The target was a DUF4760 domain-containing protein from Pseudomonadota: MIDETKVTTEEYVAIYNATNAIFLGLLKEIRELSKKKPDAIMSAGKVSIINRVLEDLRLFLDKEPEGKFLDVLDDENLPQTSDSVLIMCQYETALKAFKNKYYRSYKIGQYASKQAWVTPEFLSEYQEYEEY

The starting design was a 76-residue minibinder: SREAKIAHIKQIIKELIFLKNELKANQAKLAAAEAAGEQRNGGDQEIEDLKEQQQSIIDQIIIILQVLTQVIEELQ

A model of the two together, with the target as the first chain:
Amino acid sequence: MIDETKVTTEEYVAIYNATNAIFLGLLKEIRELSKKKPDAIMSAGKVSIINRVLEDLRLFLDKEPEGKFLDVLDDENLPQTSDSVLIMCQYETALKAFKNKYYRSYKIGQYASKQAWVTPEFLSEYQEYEEY
Amino acid sequence: SREAKIAHIKQIIKELIFLKNELKANQAKLAAAEAAGEQRNGGDQEIEDLKEQQQSIIDQIIIILQVLTQVIEELQ
Repeated sequence: MIDETKVTTEEYVAIYNATNAIFLGLLKEIRELSKKKPDAIMSAGKVSIINRVLEDLRLFLDKEPEGKFLDVLDDENLPQTSDSVLIMCQYETALKAFKNKYYRSYKIGQYASKQAWVTPEFLSEYQEYEEY
Repeated sequence: SREAKIAHIKQIIKELIFLKNELKANQAKLAAAEAAGEQRNGGDQEIEDLKEQQQSIIDQIIIILQVLTQVIEELQ
């Protein structure tokens, strides 16, 4: 029996798949910059690029408990590099929670199992699901 | 009964075919991710995840082949 509170949408999965790797790459770069220059002020160009990615993530993350208070970087009073990393890490945590919640193992027969994103389409395509 | 064991074997074979197709799809994704991963940030996590999925599929195939062997022996 599938817990209805653990079902997401194909739309949100598509956004996750398109954006998660890009975000983690940006976070890695800003972490490296923060290690060298934690008090440096972020450039407006970098903040703009990062915020476009964060806004895409918010489309689905702000619906989750872990994403309730996510904000983008301040583009009027540009943040320090270390503060930017702190904000971005909140998104990293929310992304991990999103995947853990919705990407799960299900039996598809007597022996075999499959990991899948749990969406209405997934549920409608399989006659019998049993969470592992 | 013989008929029940034959039905069981058919079910096991269906599940093995499913896992074979999943392994093929996973290997294609892994090859694509490895080709792209050196040129973009974050690709290492995708590759690691795909390798873990690959190993899980292989482990299932091995176990299910052992079950198949046992059922075939019981049929004879």

The binder's two helices gripped a target loop running from I108 to A112. Binder residues H8, I12, I64 and V67 gathered around target Y111, while binder E15 hydrogen-bonded to the loop's backbone. Further polar contacts reached target K99, Y103, S113 and K114. All structures and effects on binding described here were computed, and none was measured.

The first step made two edits, D44E and Q53E. D44 had no steady contact, and Q53 hydrogen-bonded to target Y103. The modelled interface improved, and this variant became the parent, the best design so far and the base for further edits. E53 lost the hydrogen bond, but E44 formed a salt bridge with target K28, probably through glutamate's longer reach.

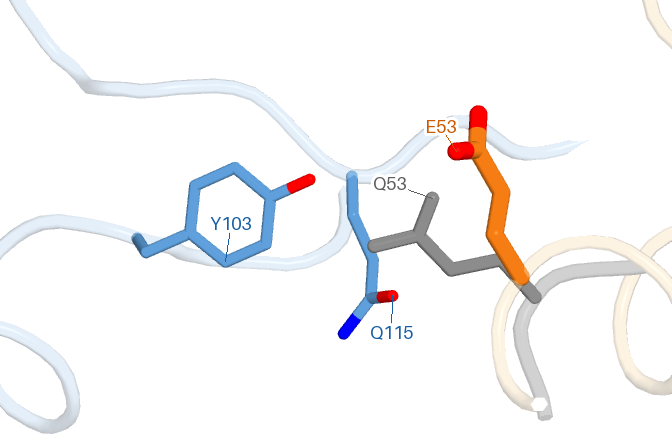
Q53E beside target Y103 and Q115, with the old side chain gray, the new one orange and target residues blue. Dashes in these pictures mark polar contacts in a single prediction; the discussion ignores those that don't recur across predictions.

Step two combined E15D, F18W, L19A and Q60I. E15, F18 and L19 lay against the target loop, and Q60 hydrogen-bonded to target S113. The set was computed to be strongly unfavorable. No reliable pose emerged, perhaps because so much of the grip changed at once.

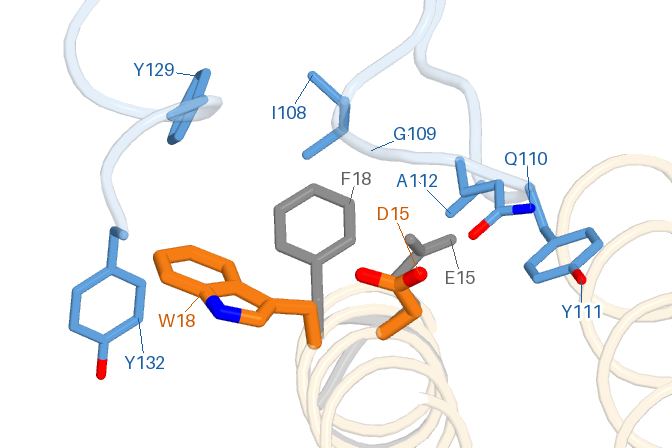
E15D and F18W overlaid on the parent's pose, near target I108 to A112.

Next came I12T, E44I, Q60R and I64L. Both isoleucines touched target Y111, E44 paired with target K28, and Q60 bonded to target S113. The modelled interface deteriorated sharply, and the binder could not be placed with confidence. Less hydrophobic cover for the tyrosine and altered polar partners may both have contributed.

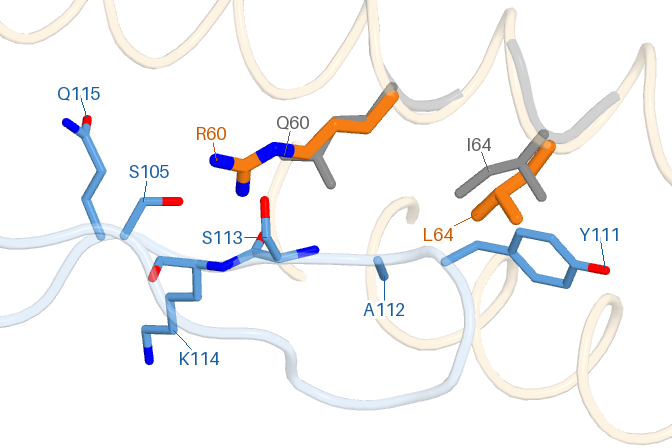
Q60R and I64L overlaid on the parent's pose, near target Y111 to Q115.

In step four, E15L replaced the glutamate bonded to the backbone of target Q110, Y111 and A112, and E22W replaced one that grazed target K114. The variant was far inferior by the score, and its pose was uncertain. A leucine side chain cannot accept hydrogen bonds, a plausible cause, though the tryptophan may share the blame.

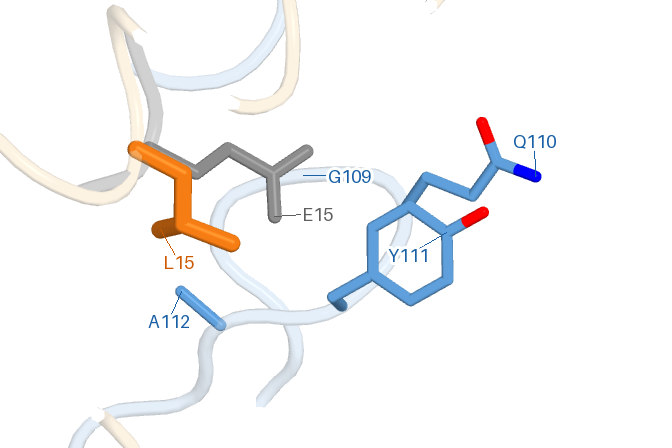
E15L overlaid on the parent's pose, beside target G109 to A112.

Step five paired Q11R with E44D. Q11 brushed target G109 and Q110, and E44 bridged to target K28. The modelled interface was about as good as before, and the parent stayed. R11 only grazed target Q110. The bridge to target K28 and one hydrogen bond from binder Q60 vanished, but binder D49 paired with target K99, possibly compensating.

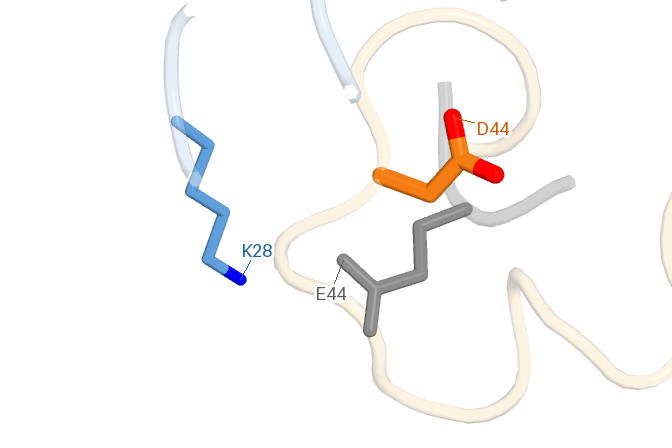
E44D beside target K28.

Step six introduced A25E, G43Y, I63N and I64A. Of the old residues, only I64 had steady contacts, with target Y111 and A112. The modelled interface improved greatly, making this the new parent. Y43 rested on target A21, A64 still touched target Y111, N63 grazed it, and E25 stayed free. Elsewhere, binder F18, N41 and D49 gained contacts with target A112, K28 and K99, respectively. The new tyrosine may have added a foothold while the small alanine let the loop settle, but no edit was tested alone.

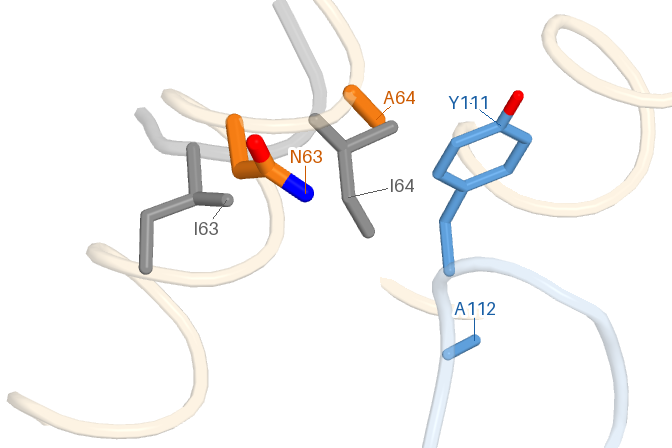
I64A and I63N beside target Y111 and A112.

E22V, D49N, A64V and V67M followed. E22 and D49 formed salt bridges with target K114 and K99, while A64 and V67 touched target Y111. By the score, the result was much inferior. V64 and M67 still met the tyrosine, but both bridges were gone, suggesting a cost from lost charge pairing.

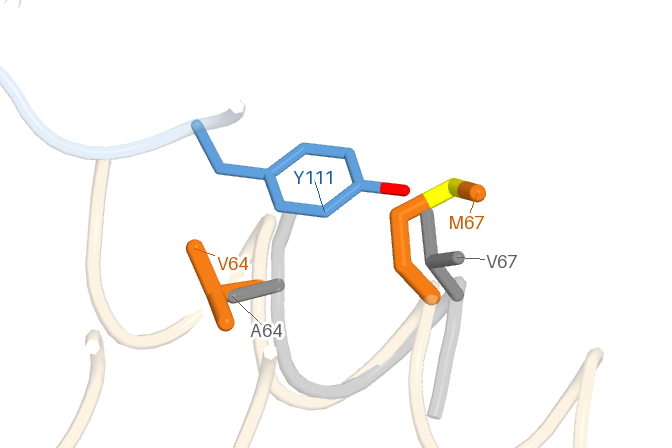
V67M and A64V beside target Y111.

Step eight tried H8Q, F18T, G42W and E53L. H8 bonded to target Y111, F18 lay against target I108, A112 and K114, and G42 skimmed the target helix around G25. In this parent, E53 hydrogen-bonded to target Y103 and touched target Q115. The edits were computed to be highly unfavorable, leaving no trustworthy pose. Losing two rings at the loop, or crowding the helix with tryptophan, could explain it.

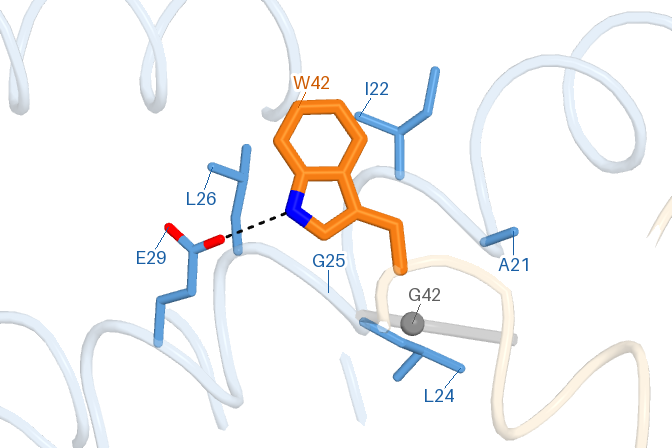
G42W beside target A21, L24, G25 and their neighbors.

Step nine comprised F18W, G42L, E53L and Q60E. The old residues met the target at its loop, G25, Y103 and S113, respectively. The modelled interface deteriorated badly. Yet W18 and E60 gained contacts around target S113, and L42 leaned on target G25. L53 kept target Q115 but lost the Y103 bond, a possible cost, although the contacts do not fully explain the drop.

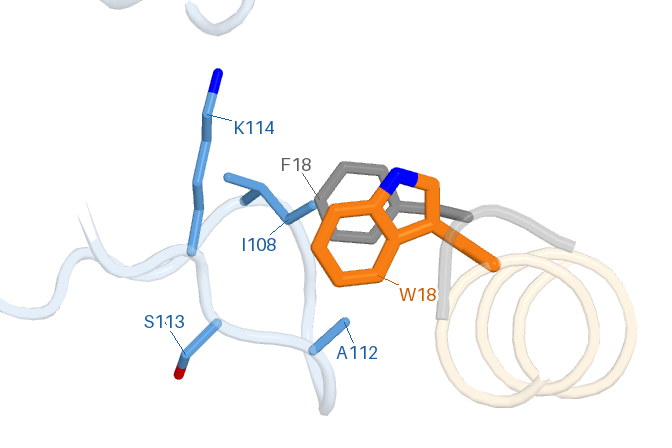
F18W among target I108, A112, S113 and K114.

The tenth step made L19I, N41S, G42L and E53I, at positions that touched target A112, K28, G25 (lightly) and Y103, respectively. It was far inferior by the score. The binder adopted a different pose, with I19 on target I49, I53 on target E29, and S41 and L42 free. Presumably the original arrangement had lost too much support.

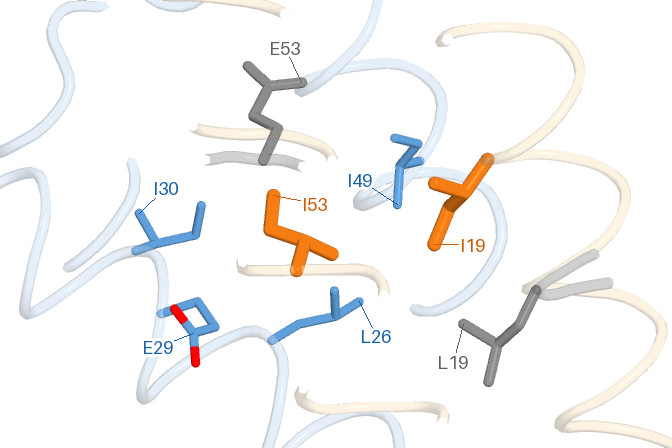
E53I and L19I near target E29 and I49, with the parent overlaid on the new pose.

Q39E and E46A then changed two residues with no steady target contact. The pair was computed to be roughly neutral and was not kept. Neither new side chain engaged the target, which likely explains the indifference.

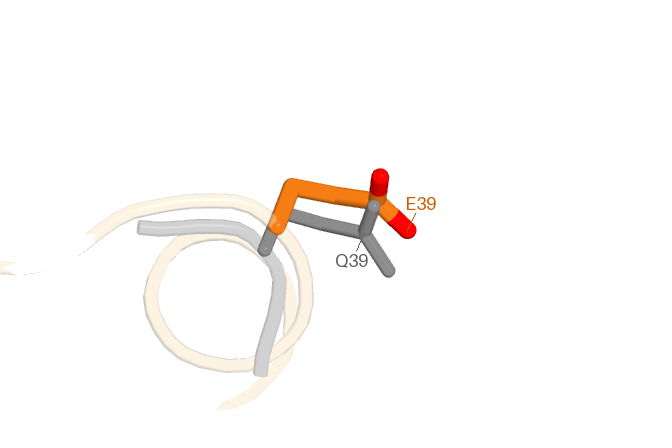
Q39E, with no target residue close enough to draw.

Step twelve brought N41L, E44D, D49R and A64I. N41 and E44 met target K28, D49 paired with target K99, and A64 touched target Y111. The modelled interface deteriorated severely. L41 found target I22, G25 and L26, and I64 added target A112, but both salt bridges disappeared, along with binder Y43's foothold and binder E53's hydrogen bond. Extra hydrophobic contact apparently could not replace them.

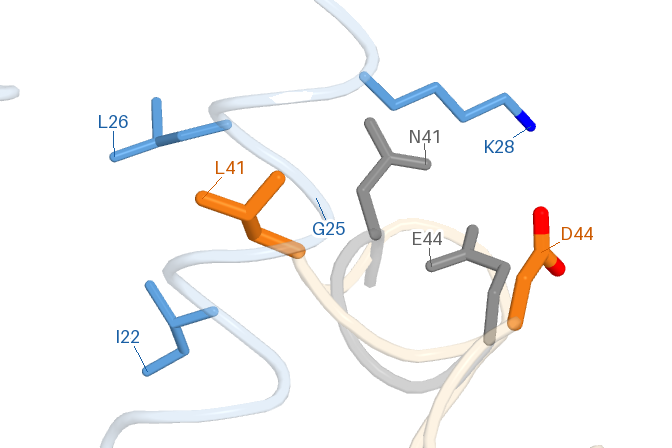
N41L and E44D near target I22, G25, L26 and K28, with the parent overlaid on the new pose.

In step thirteen, E15D shortened the acid holding the target loop's backbone, and E22Q neutralized the partner of target K114. By the score this was about a tie, and the parent remained. D15 kept backbone bonds to target Q110 and Y111, while Q22 only brushed the lysine. A shorter acid seems adequate here, and that salt bridge dispensable.

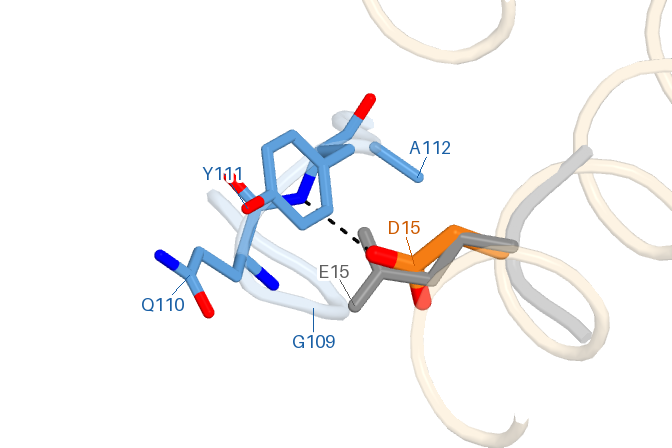
E15D beside target G109 to A112.

Step fourteen joined L19F, E44Q, D49Q and E53T. L19 touched target A112, and the three acids engaged target K28, K99 and Y103. The combination was computed to be very unfavorable, with no dependable pose. Removing three negative charges from a lysine-lined site may have hurt, as may the bulkier F19.

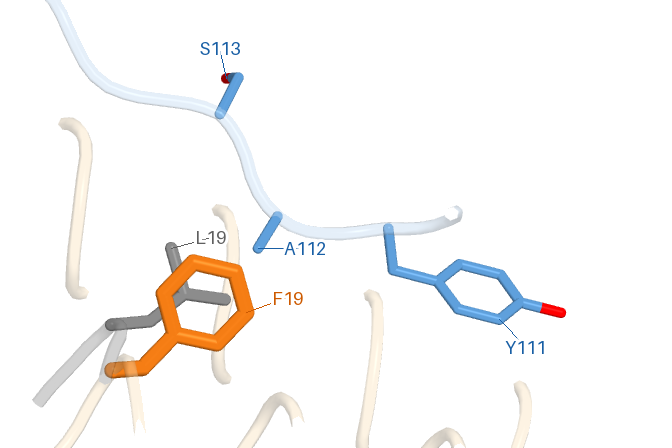
L19F beside target Y111, A112 and S113.

H8M, E22Y, D49Y and Q60M next replaced the polar partners of target Y111, K114, K99 and S113. The variant was markedly inferior by the score, and its placement was unresolved. These more hydrophobic side chains probably could not stand in for the hydrogen bonds and salt bridges.

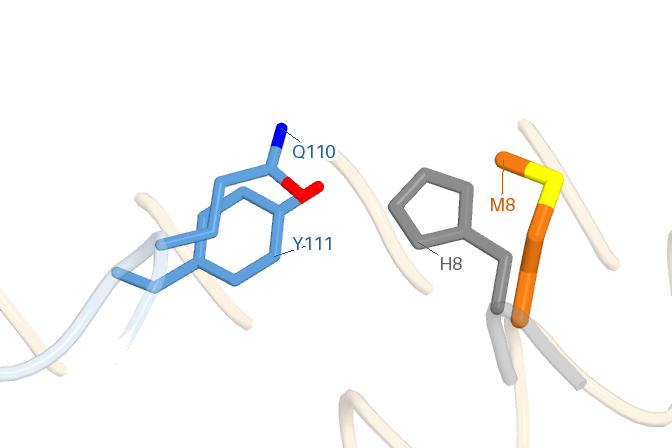
H8M overlaid on the parent's pose, beside target Q110 and Y111.

Step sixteen made E22K and Q45E. E22 bridged to target K114, and Q45 lightly touched target L24 and K96. The modelled interface deteriorated. K22 only skimmed target S113 to Q115, E45 rested on target L24, and binder E53 lost its contacts. Repulsion between the new lysine and target K114 may have nudged the binder off that strand.

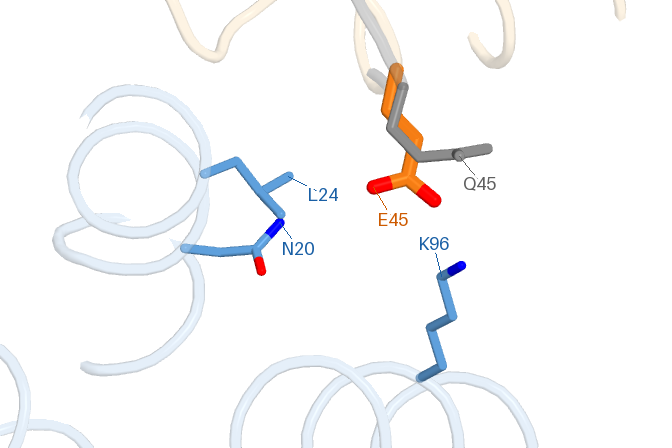
Q45E near target N20, L24 and K96.

Step seventeen tested I12F, G42L, E53Q and A64F. I12 and A64 flanked target Y111, G42 grazed the target helix, and E53 bonded to target Y103. These edits were computed to be deeply unfavorable. No convincing pose was found, perhaps because two added rings crowded target Y111.

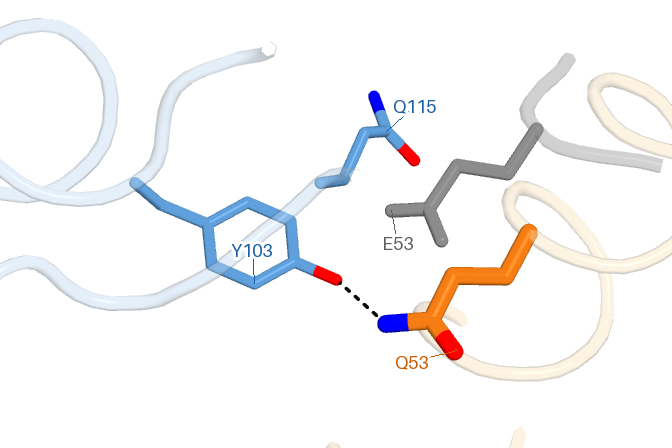
E53Q beside target Y103 and Q115.

Step eighteen combined F18Y, D49F, E53D and A64L. F18 and A64 touched the target loop, D49 paired with target K99, and E53 bonded to target Y103. The variant was inferior by the score. Y18 gained a hydrogen bond to target K114, F49 lay against target K99, and L64 kept target Y111. The lost salt bridge and the disengaged, shorter D53 may have outweighed the gains.

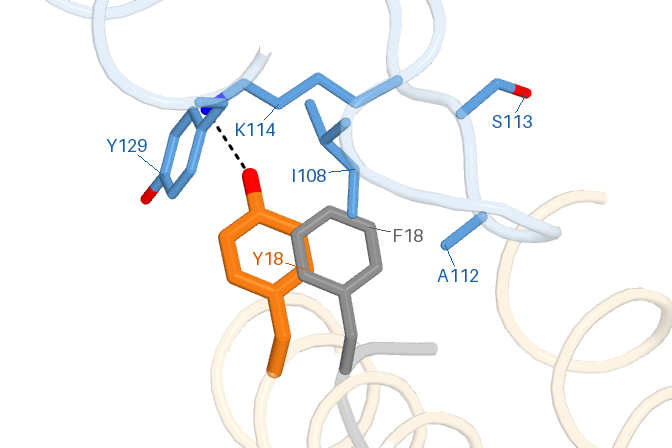
F18Y near target I108, A112, S113 and K114.

The best design overall came from step six. It carried A25E, G43Y, D44E, Q53E, I63N and I64A, and its confidently modelled interface was far superior to the start by the score.

Its sequence was: SREAKIAHIKQIIKELIFLKNELKENQAKLAAAEAAGEQRNGYEQEIEDLKEEQQSIIDQIINALQVLTQVIEELQ

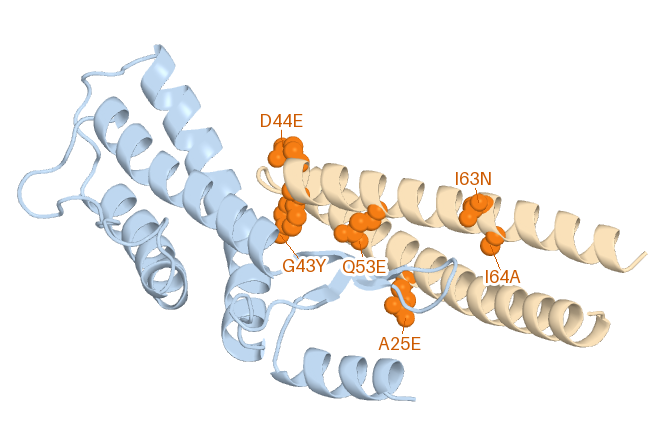
The final complex, with the target pale blue, the binder pale orange and side chains that differ from the start as orange spheres.

The predictions favor a binder that surrounds target Y111 with H8, I12, A64 and V67, and lays hydrophobic F18 and L19 along the same loop. They favor an acid at binder position 15, either glutamate or aspartate, to hold the loop's backbone, and glutamine at 60 for the backbone of target S113. Farther out, the preferred design sets Y43 against target A21, D49 against target K99 and E53 against target Y103. The salt bridges from binder E22 and E44 each appear more negotiable.

Because edits always came in groups, the warnings are tentative. The predictions argue against bulk at binder positions 42 and 64, a positive charge facing the target's lysines, and trading polar partners for hydrophobic side chains, even where the trade adds contacts.